The target was 17114_t:CDS:1 from Glomeromycetes.

Target sequence: MSVETSVSAPPPPISRYGNINSIKPIPIQRSGTLTIKELRPWIRGFDITCIILQHLSRRILKTQQEVELHSFLVADETAVCTLVIWENGQHYRGGDIIHITHGETRVHEGSLELTVNKNFGKIKIIDW

Starting minibinder: MFEVVEFPEEAQEVIKEYSKELEKKGKKGVIKIKFINVIEFYLNNGDSGDSSKEIKEILKRMEKRLEKQ

The predicted pose of the binder on its target:
Amino acid sequence: MSVETSVSAPPPPISRYGNINSIKPIPIQRSGTLTIKELRPWIRGFDITCIILQHLSRRILKTQQEVELHSFLVADETAVCTLVIWENGQHYRGGDIIHITHGETRVHEGSLELTVNKNFGKIKIIDW
Amino acid sequence: MFEVVEFPEEAQEVIKEYSKELEKKGKKGVIKIKFINVIEFYLNNGDSGDSSKEIKEILKRMEKRLEKQ
């Protein structure tokens, strides 16, 4: 019987190799202005300008005390992504055009998130 | 897999070219008009589902502000 002896018992799903490869690397310095479509996981030090389309969520991190995380859907001319703001997130709303300096990206629960460096990052609402 | 949701290339090119034309005339108005176009494009081509009303209100506010300039 053909034998399932086929040593072709499937290797662990490709996702297992992907999981192994998902060990978080040290973020790579990427200076300069990027568009959203140019974002890759685990880069830092870039500038980016986008518009806030929608507030997605608010949650409080009790382990850090007093830290509110706000998530937003943001867009530029190339793409959309999720932005997570660690400080003063309540000051932003849909329609704000923002410029981020010292942006960073991370992977959270399988998804890429744009965020801002806690020490050097700034978010400015562009006054028009 | 870990990528952003990219707009179609044709749409990106239209917005880019229009933005270049406007940059020659002034930067503040150009930025606002660029992002109005981004919102309109998202509404027409993105998955706006339940959020489309909220995003349309954003567009309305931005257009109203632009009229005051």

All structures and outcomes described here were computed predictions, and none was measured experimentally.

The main point about K32A+E54A was that it greatly strengthened the predicted interaction. Ala32, in the binder's second helix, retained lysine's contact with target Trp128, while Ala54, in the third, gave up a marginal contact with target Gln54. Binder Ile31 gained packing against target Ile126. Removing a long, charged side chain may have helped the second helix settle, although neither mutation was tested alone. This design became the reference.

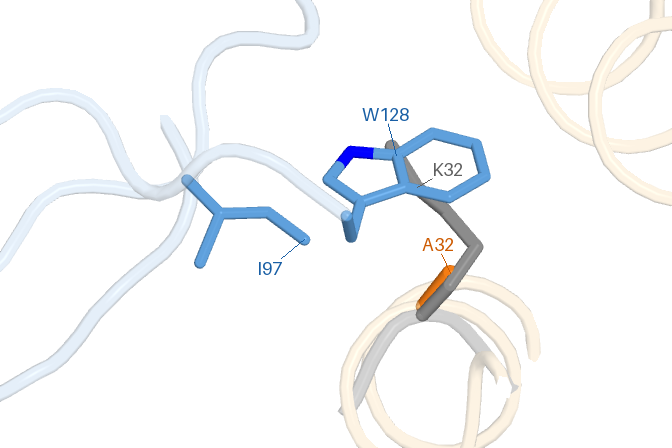
K32A beside target Ile97 and Trp128, with the old side chain gray, the new one orange and target residues blue. Each close-up shows one of several predicted models, with close polar atoms joined by dashes; the description keeps to bonds found in a majority of the models.

Had E6L+F7Y+K34N+I58V been adopted, the target was expected to be held more weakly. Binder positions 6 and 34 lost salt bridges to target Lys37 and Glu77, respectively. In the binder's N-terminal loop, Phe7 had lain along target residues 77–80 and formed a backbone hydrogen bond with Thr78; Tyr7 sustained neither interaction. Any of these losses could have contributed.

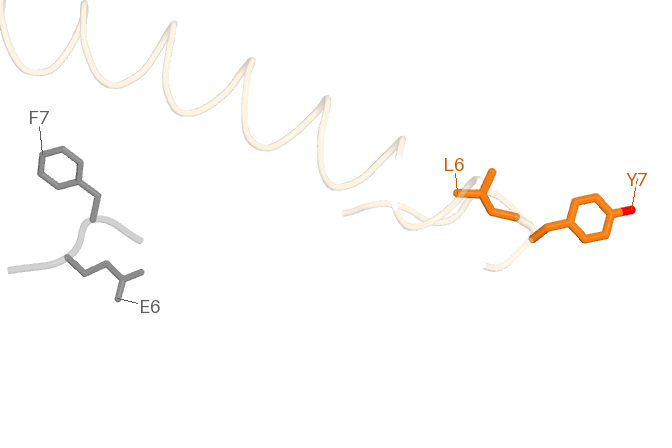
F7Y and E6L, with the old binder overlaid on the new pose and no target residue near enough to draw.

Grafting F7K+Q12R+R65Y onto the reference greatly loosened its predicted grip. The binder could not be placed reliably, leaving its new contacts unknown. The mutations replaced Phe7, the glutamine hydrogen-bonded to target Lys37, and the arginine paired with target Asp127.

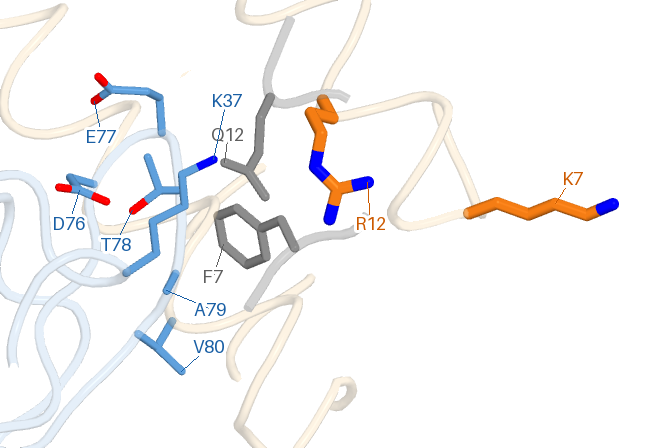
F7K and Q12R overlaid on the earlier pose, near target Lys37 and residues 76–80.

Under F2T+E6Q+S51A+R61N, predicted affinity fell sharply, and no dependable bound structure emerged. In the reference, binder Phe2 had touched target Pro41 and Val107, while the other three residues made polar contacts with target Lys37, Gln54 and Gly94. Their separate contributions could not be resolved.

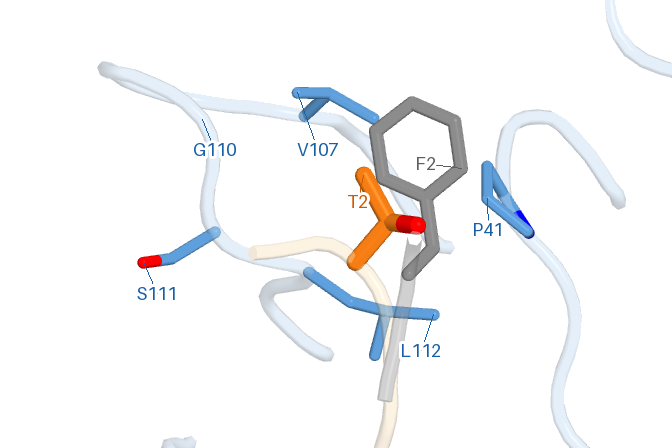
F2T with target Pro41, Val107 and Leu112.

The finding for V5Q+A32K+I39V+R65K was a weaker predicted interaction. The first three positions kept their partners, but binder Lys65 lacked arginine's salt bridge to target Asp127, and binder Gln69 lost its hydrogen bond to target Trp128. A less secure third helix or the restored Lys32 may have been responsible.

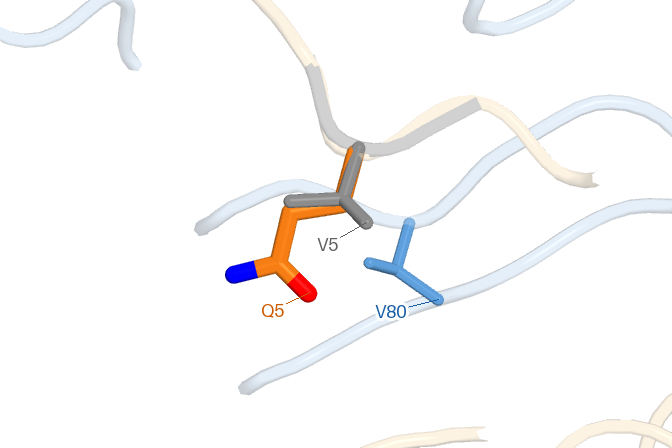
V5Q beside target Val80.

Had E6I+I15V been adopted, the target was predicted to be held about as tightly. Binder Ile6 exchanged a salt bridge with target Lys37 for packing against both Lys37 and Ala79, suggesting that this charge pair was replaceable. Val15, in the binder's first helix, still touched target Glu77. The reference was retained.

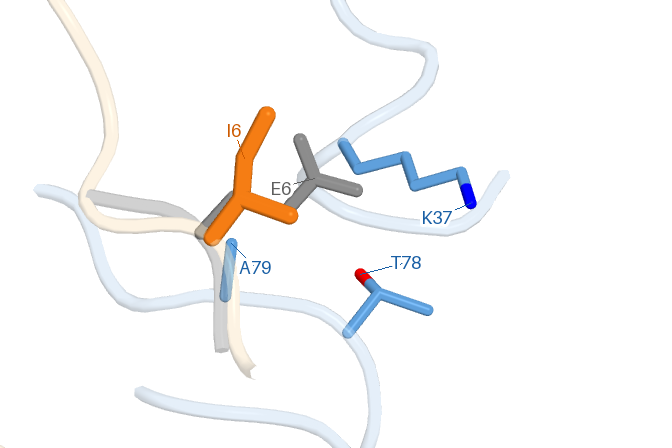
E6I with target Lys37, Thr78 and Ala79.

Introducing Q12R+Y42E loosened the modelled grip considerably. Binder Arg12 placed a positive charge beside target Lys37, where glutamine had formed a hydrogen bond. In the second helix, binder Tyr42 had covered target Leu53, Leu73 and Val80, whereas glutamate reached only Leu53. Both charge repulsion and a carboxylate on a hydrophobic patch were plausible penalties.

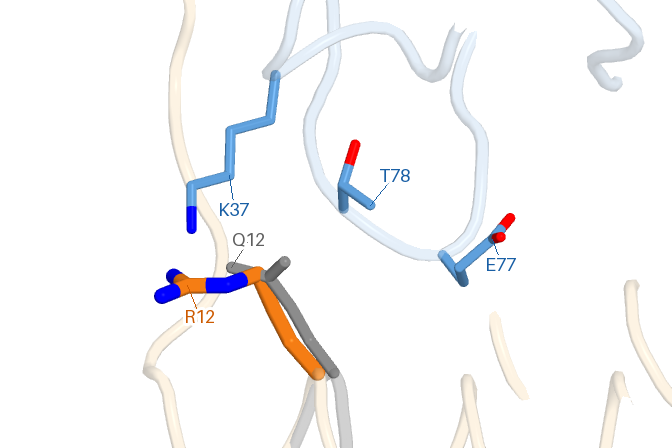
Q12R with target Lys37, Glu77 and Thr78.

Under V38M+I58M, computed affinity dropped steeply. Both methionines kept their predecessors' partners, and binder Met58 additionally reached target Leu53. However, binder Tyr42 lost contact with target Leu53, Leu73 and Val80, suggesting that the longer side chains had crowded its ring off this patch.

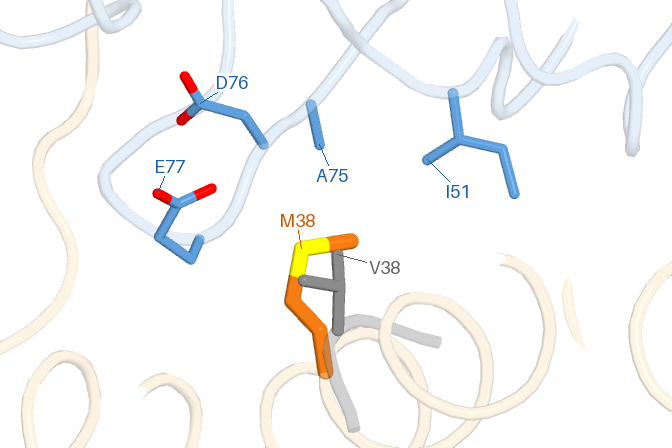
V38M with target Ile51, Ala75, Asp76 and Glu77.

The notable effect of F7W+I15L+R65Y+Q69E was a much weaker predicted interaction. Binder Trp7 preserved phenylalanine's contacts and added a hydrogen bond to the backbone of target Asp76, while Leu15 still met target Glu77. Binder positions 65 and 69, however, no longer engaged the target's Asp127–Trp128 end. Releasing the binder's C-terminus may have outweighed the added bond.

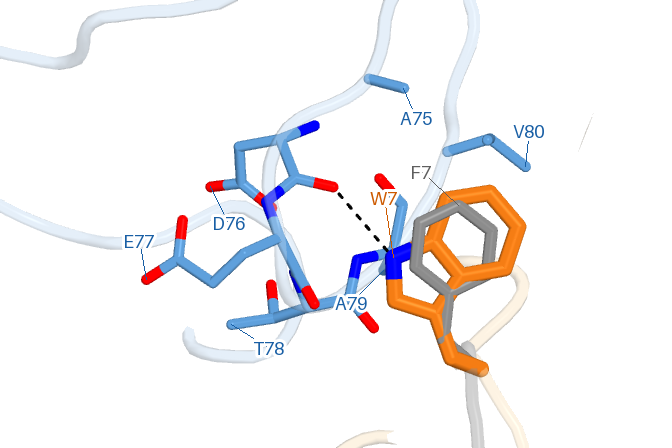
F7W alongside target residues 75–80.

With M1Q+Y42F, the target was expected to be held about equally tightly, and the reference stood. Binder residue 1 remained peripheral. Phe42 covered the same target residues as tyrosine, Leu53, Leu73 and Val80, implying that the ring mattered more than its hydroxyl.

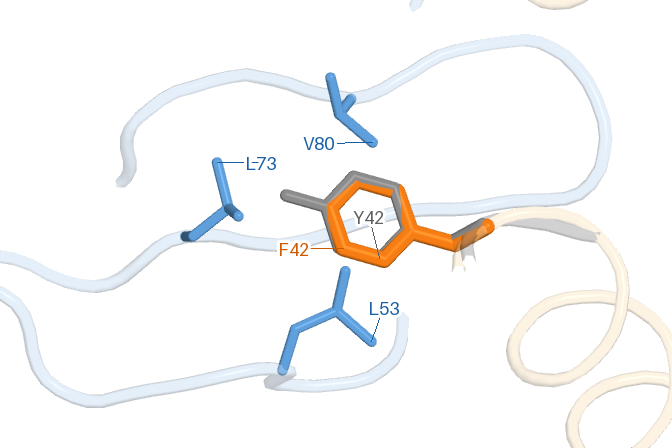
Y42F with target Leu53, Leu73 and Val80.

Grafting E3W+V5T+I31L onto the reference improved its predicted grip. In the binder's loop, Glu3 had made no lasting contact, whereas Trp3 rested against target Pro41, Val107 and Leu112. Binder Thr5 preserved the backbone hydrogen bond to target Val80, and Leu31 kept target Ile126 but lost Ile97. Covering a nonpolar patch with the large indole ring was a likely source of the gain, though it was not isolated. All three mutations were carried forward.

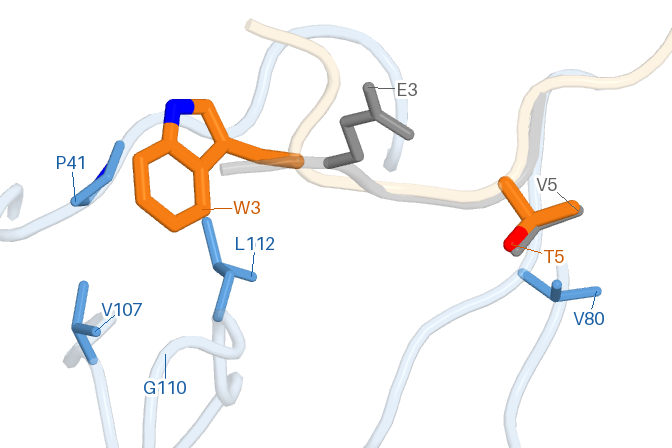
E3W and V5T with target Pro41, Val80, Val107 and Leu112.

Had W3Y+T5I+F7L been adopted, the predicted hold on the target would have been far weaker. Binder Tyr3 only grazed target Leu112, and Leu7 lost target Ala79 and Val80. The backbone hydrogen bonds at binder positions 5 and 7 survived, pointing to reduced side-chain packing as a possible cause.

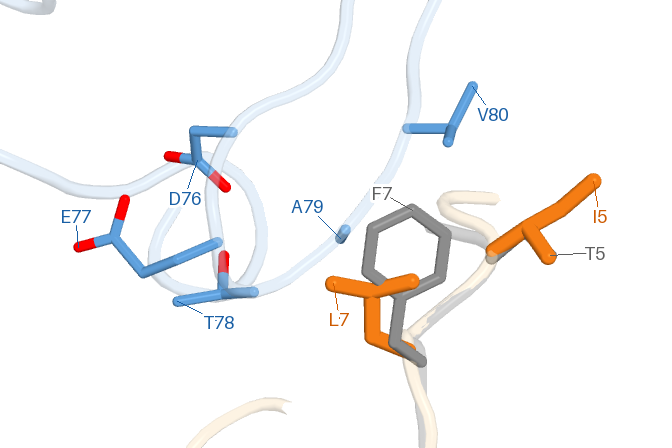
F7L and T5I alongside target residues 76–80.

Adding M1Q+F7L+L43I left the modelled grip essentially unchanged, so the reference was kept. Binder positions 1 and 43 made no persistent contacts before or after. Leu7 touched target Thr78 and Ala79 and retained its backbone hydrogen bond. This tolerance suggested that F7L alone did not explain the preceding decline.

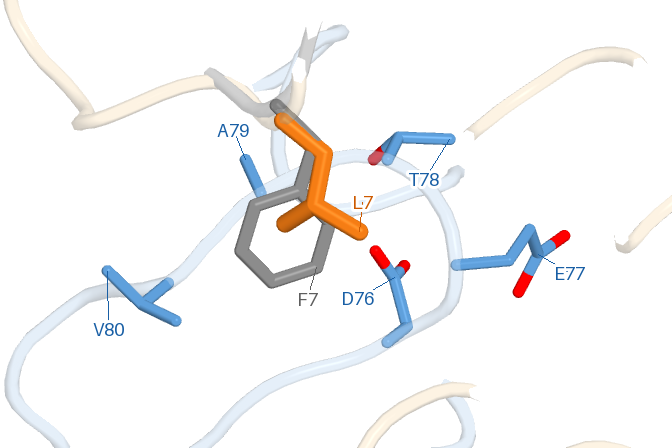
F7L with target Glu77, Thr78, Ala79 and Val80.

Under E9A+Y42E, predicted affinity went down markedly. Binder Ala9 could not form glutamate's salt bridge with target Lys37, and Glu42 again lost target Leu73 and Val80. A second large decline involving Y42E supported a preference for a nonpolar ring there, although each design carried another mutation.

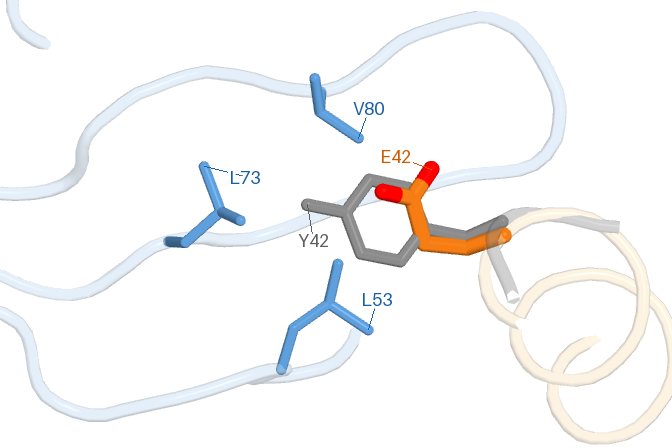
Y42E with target Leu53, Leu73 and Val80.

The result of K16M+G29N+I39V+I55A was a stronger predicted interaction. In the first helix, binder Met16 kept contact with target Glu77 while removing a positive charge near target Lys37. Binder Asn29 brushed target Trp128, Val39 still met target Ile51, and Ala55 gave up target Leu53. Relief of repulsion was a plausible explanation, but no single mutation could be credited. This design became the reference.

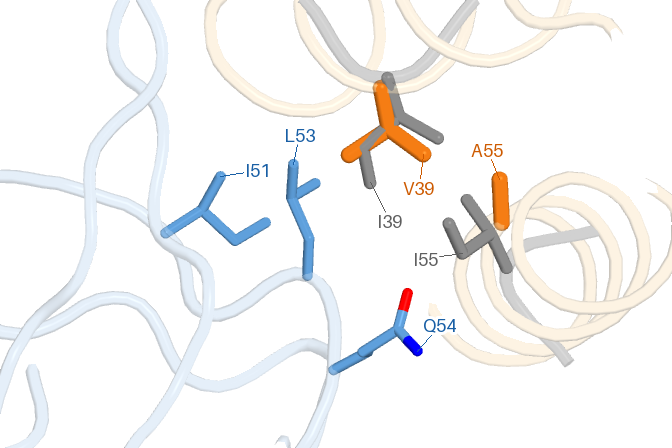
I39V and I55A with target Ile51, Leu53 and Gln54.

Had W3L+I58S+Q69V been adopted, the target was expected to be held much more weakly. Binder Leu3 lost all of tryptophan's packing, and Val69 lost the hydrogen bond to target Trp128. In the third helix, binder Ser58 hydrogen-bonded to the backbone of target Gly94 and Gly95 but no longer packed against Leu53 or Gly95. The new polar bonds apparently failed to compensate.

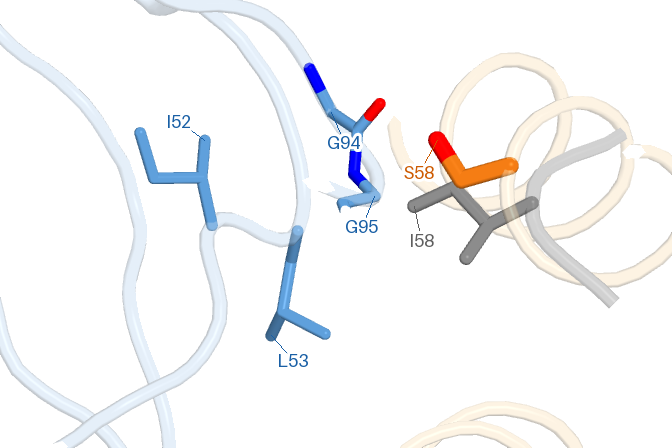
I58S with target Leu53, Gly94 and Gly95.

Grafting E9D+M62W onto the reference substantially loosened its computed grip. The shorter binder Asp9 lost the salt bridge to target Lys37. Trp62, in the binder's third helix, added contacts with target Gly95 and Ile97, while binder Val38 lost target Ala75. The missing charge pair or the added bulk may have mattered, but the contacts did not clearly explain so large a decline.

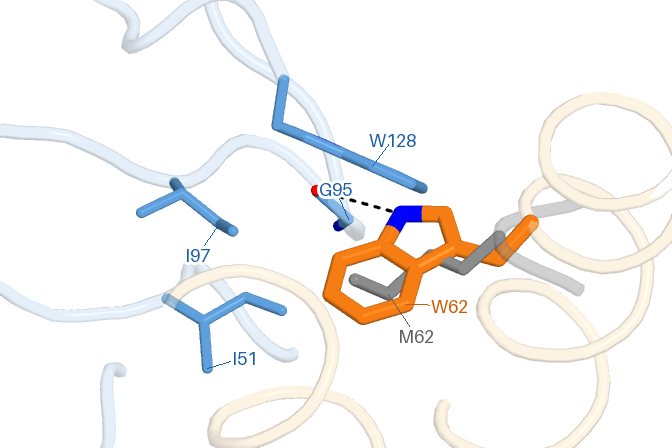
M62W with target Ile51, Gly95, Ile97 and Trp128.

The best design overall carried E3W+V5T+K16M+G29N+I31L+K32A+I39V+E54A+I55A. It had a confidently modelled interface and was predicted to bind far better than the starting minibinder.

Final sequence: MFWVTEFPEEAQEVIMEYSKELEKKGKKNVLAIKFINVVEFYLNNGDSGDSSKAAKEILKRMEKRLEKQ

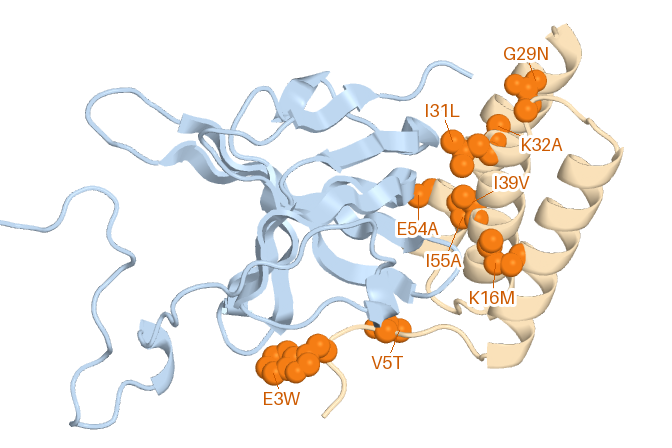
The final complex, with the target pale blue, the binder pale orange and side chains differing from the start as orange spheres.

The predictions favored hydrophobic side chains sized to each target patch: tryptophan at binder position 3 against Pro41, Val107 and Leu112, and tyrosine or phenylalanine at 42 against Leu53, Leu73 and Val80. Binder positions 5 and 7 supplied backbone hydrogen bonds, with phenylalanine or leucine accommodated at 7. Binder Phe35, never varied, packed broadly around target Ile51 and Ile97, supported by compact residues at 32, 38 and 39 and by Ile58 and Met62. Near target Lys37, the favored binder had Glu9 and uncharged residues at 12 and 16, while its Arg65 and Gln69 secured the target's Asp127–Trp128 end. Features to avoid, all inferred from combined mutations, were positive charge near target Lys37, a carboxylate at binder position 42, smaller replacements for Trp3, extra bulk at 38 or 62, and loss of Arg65.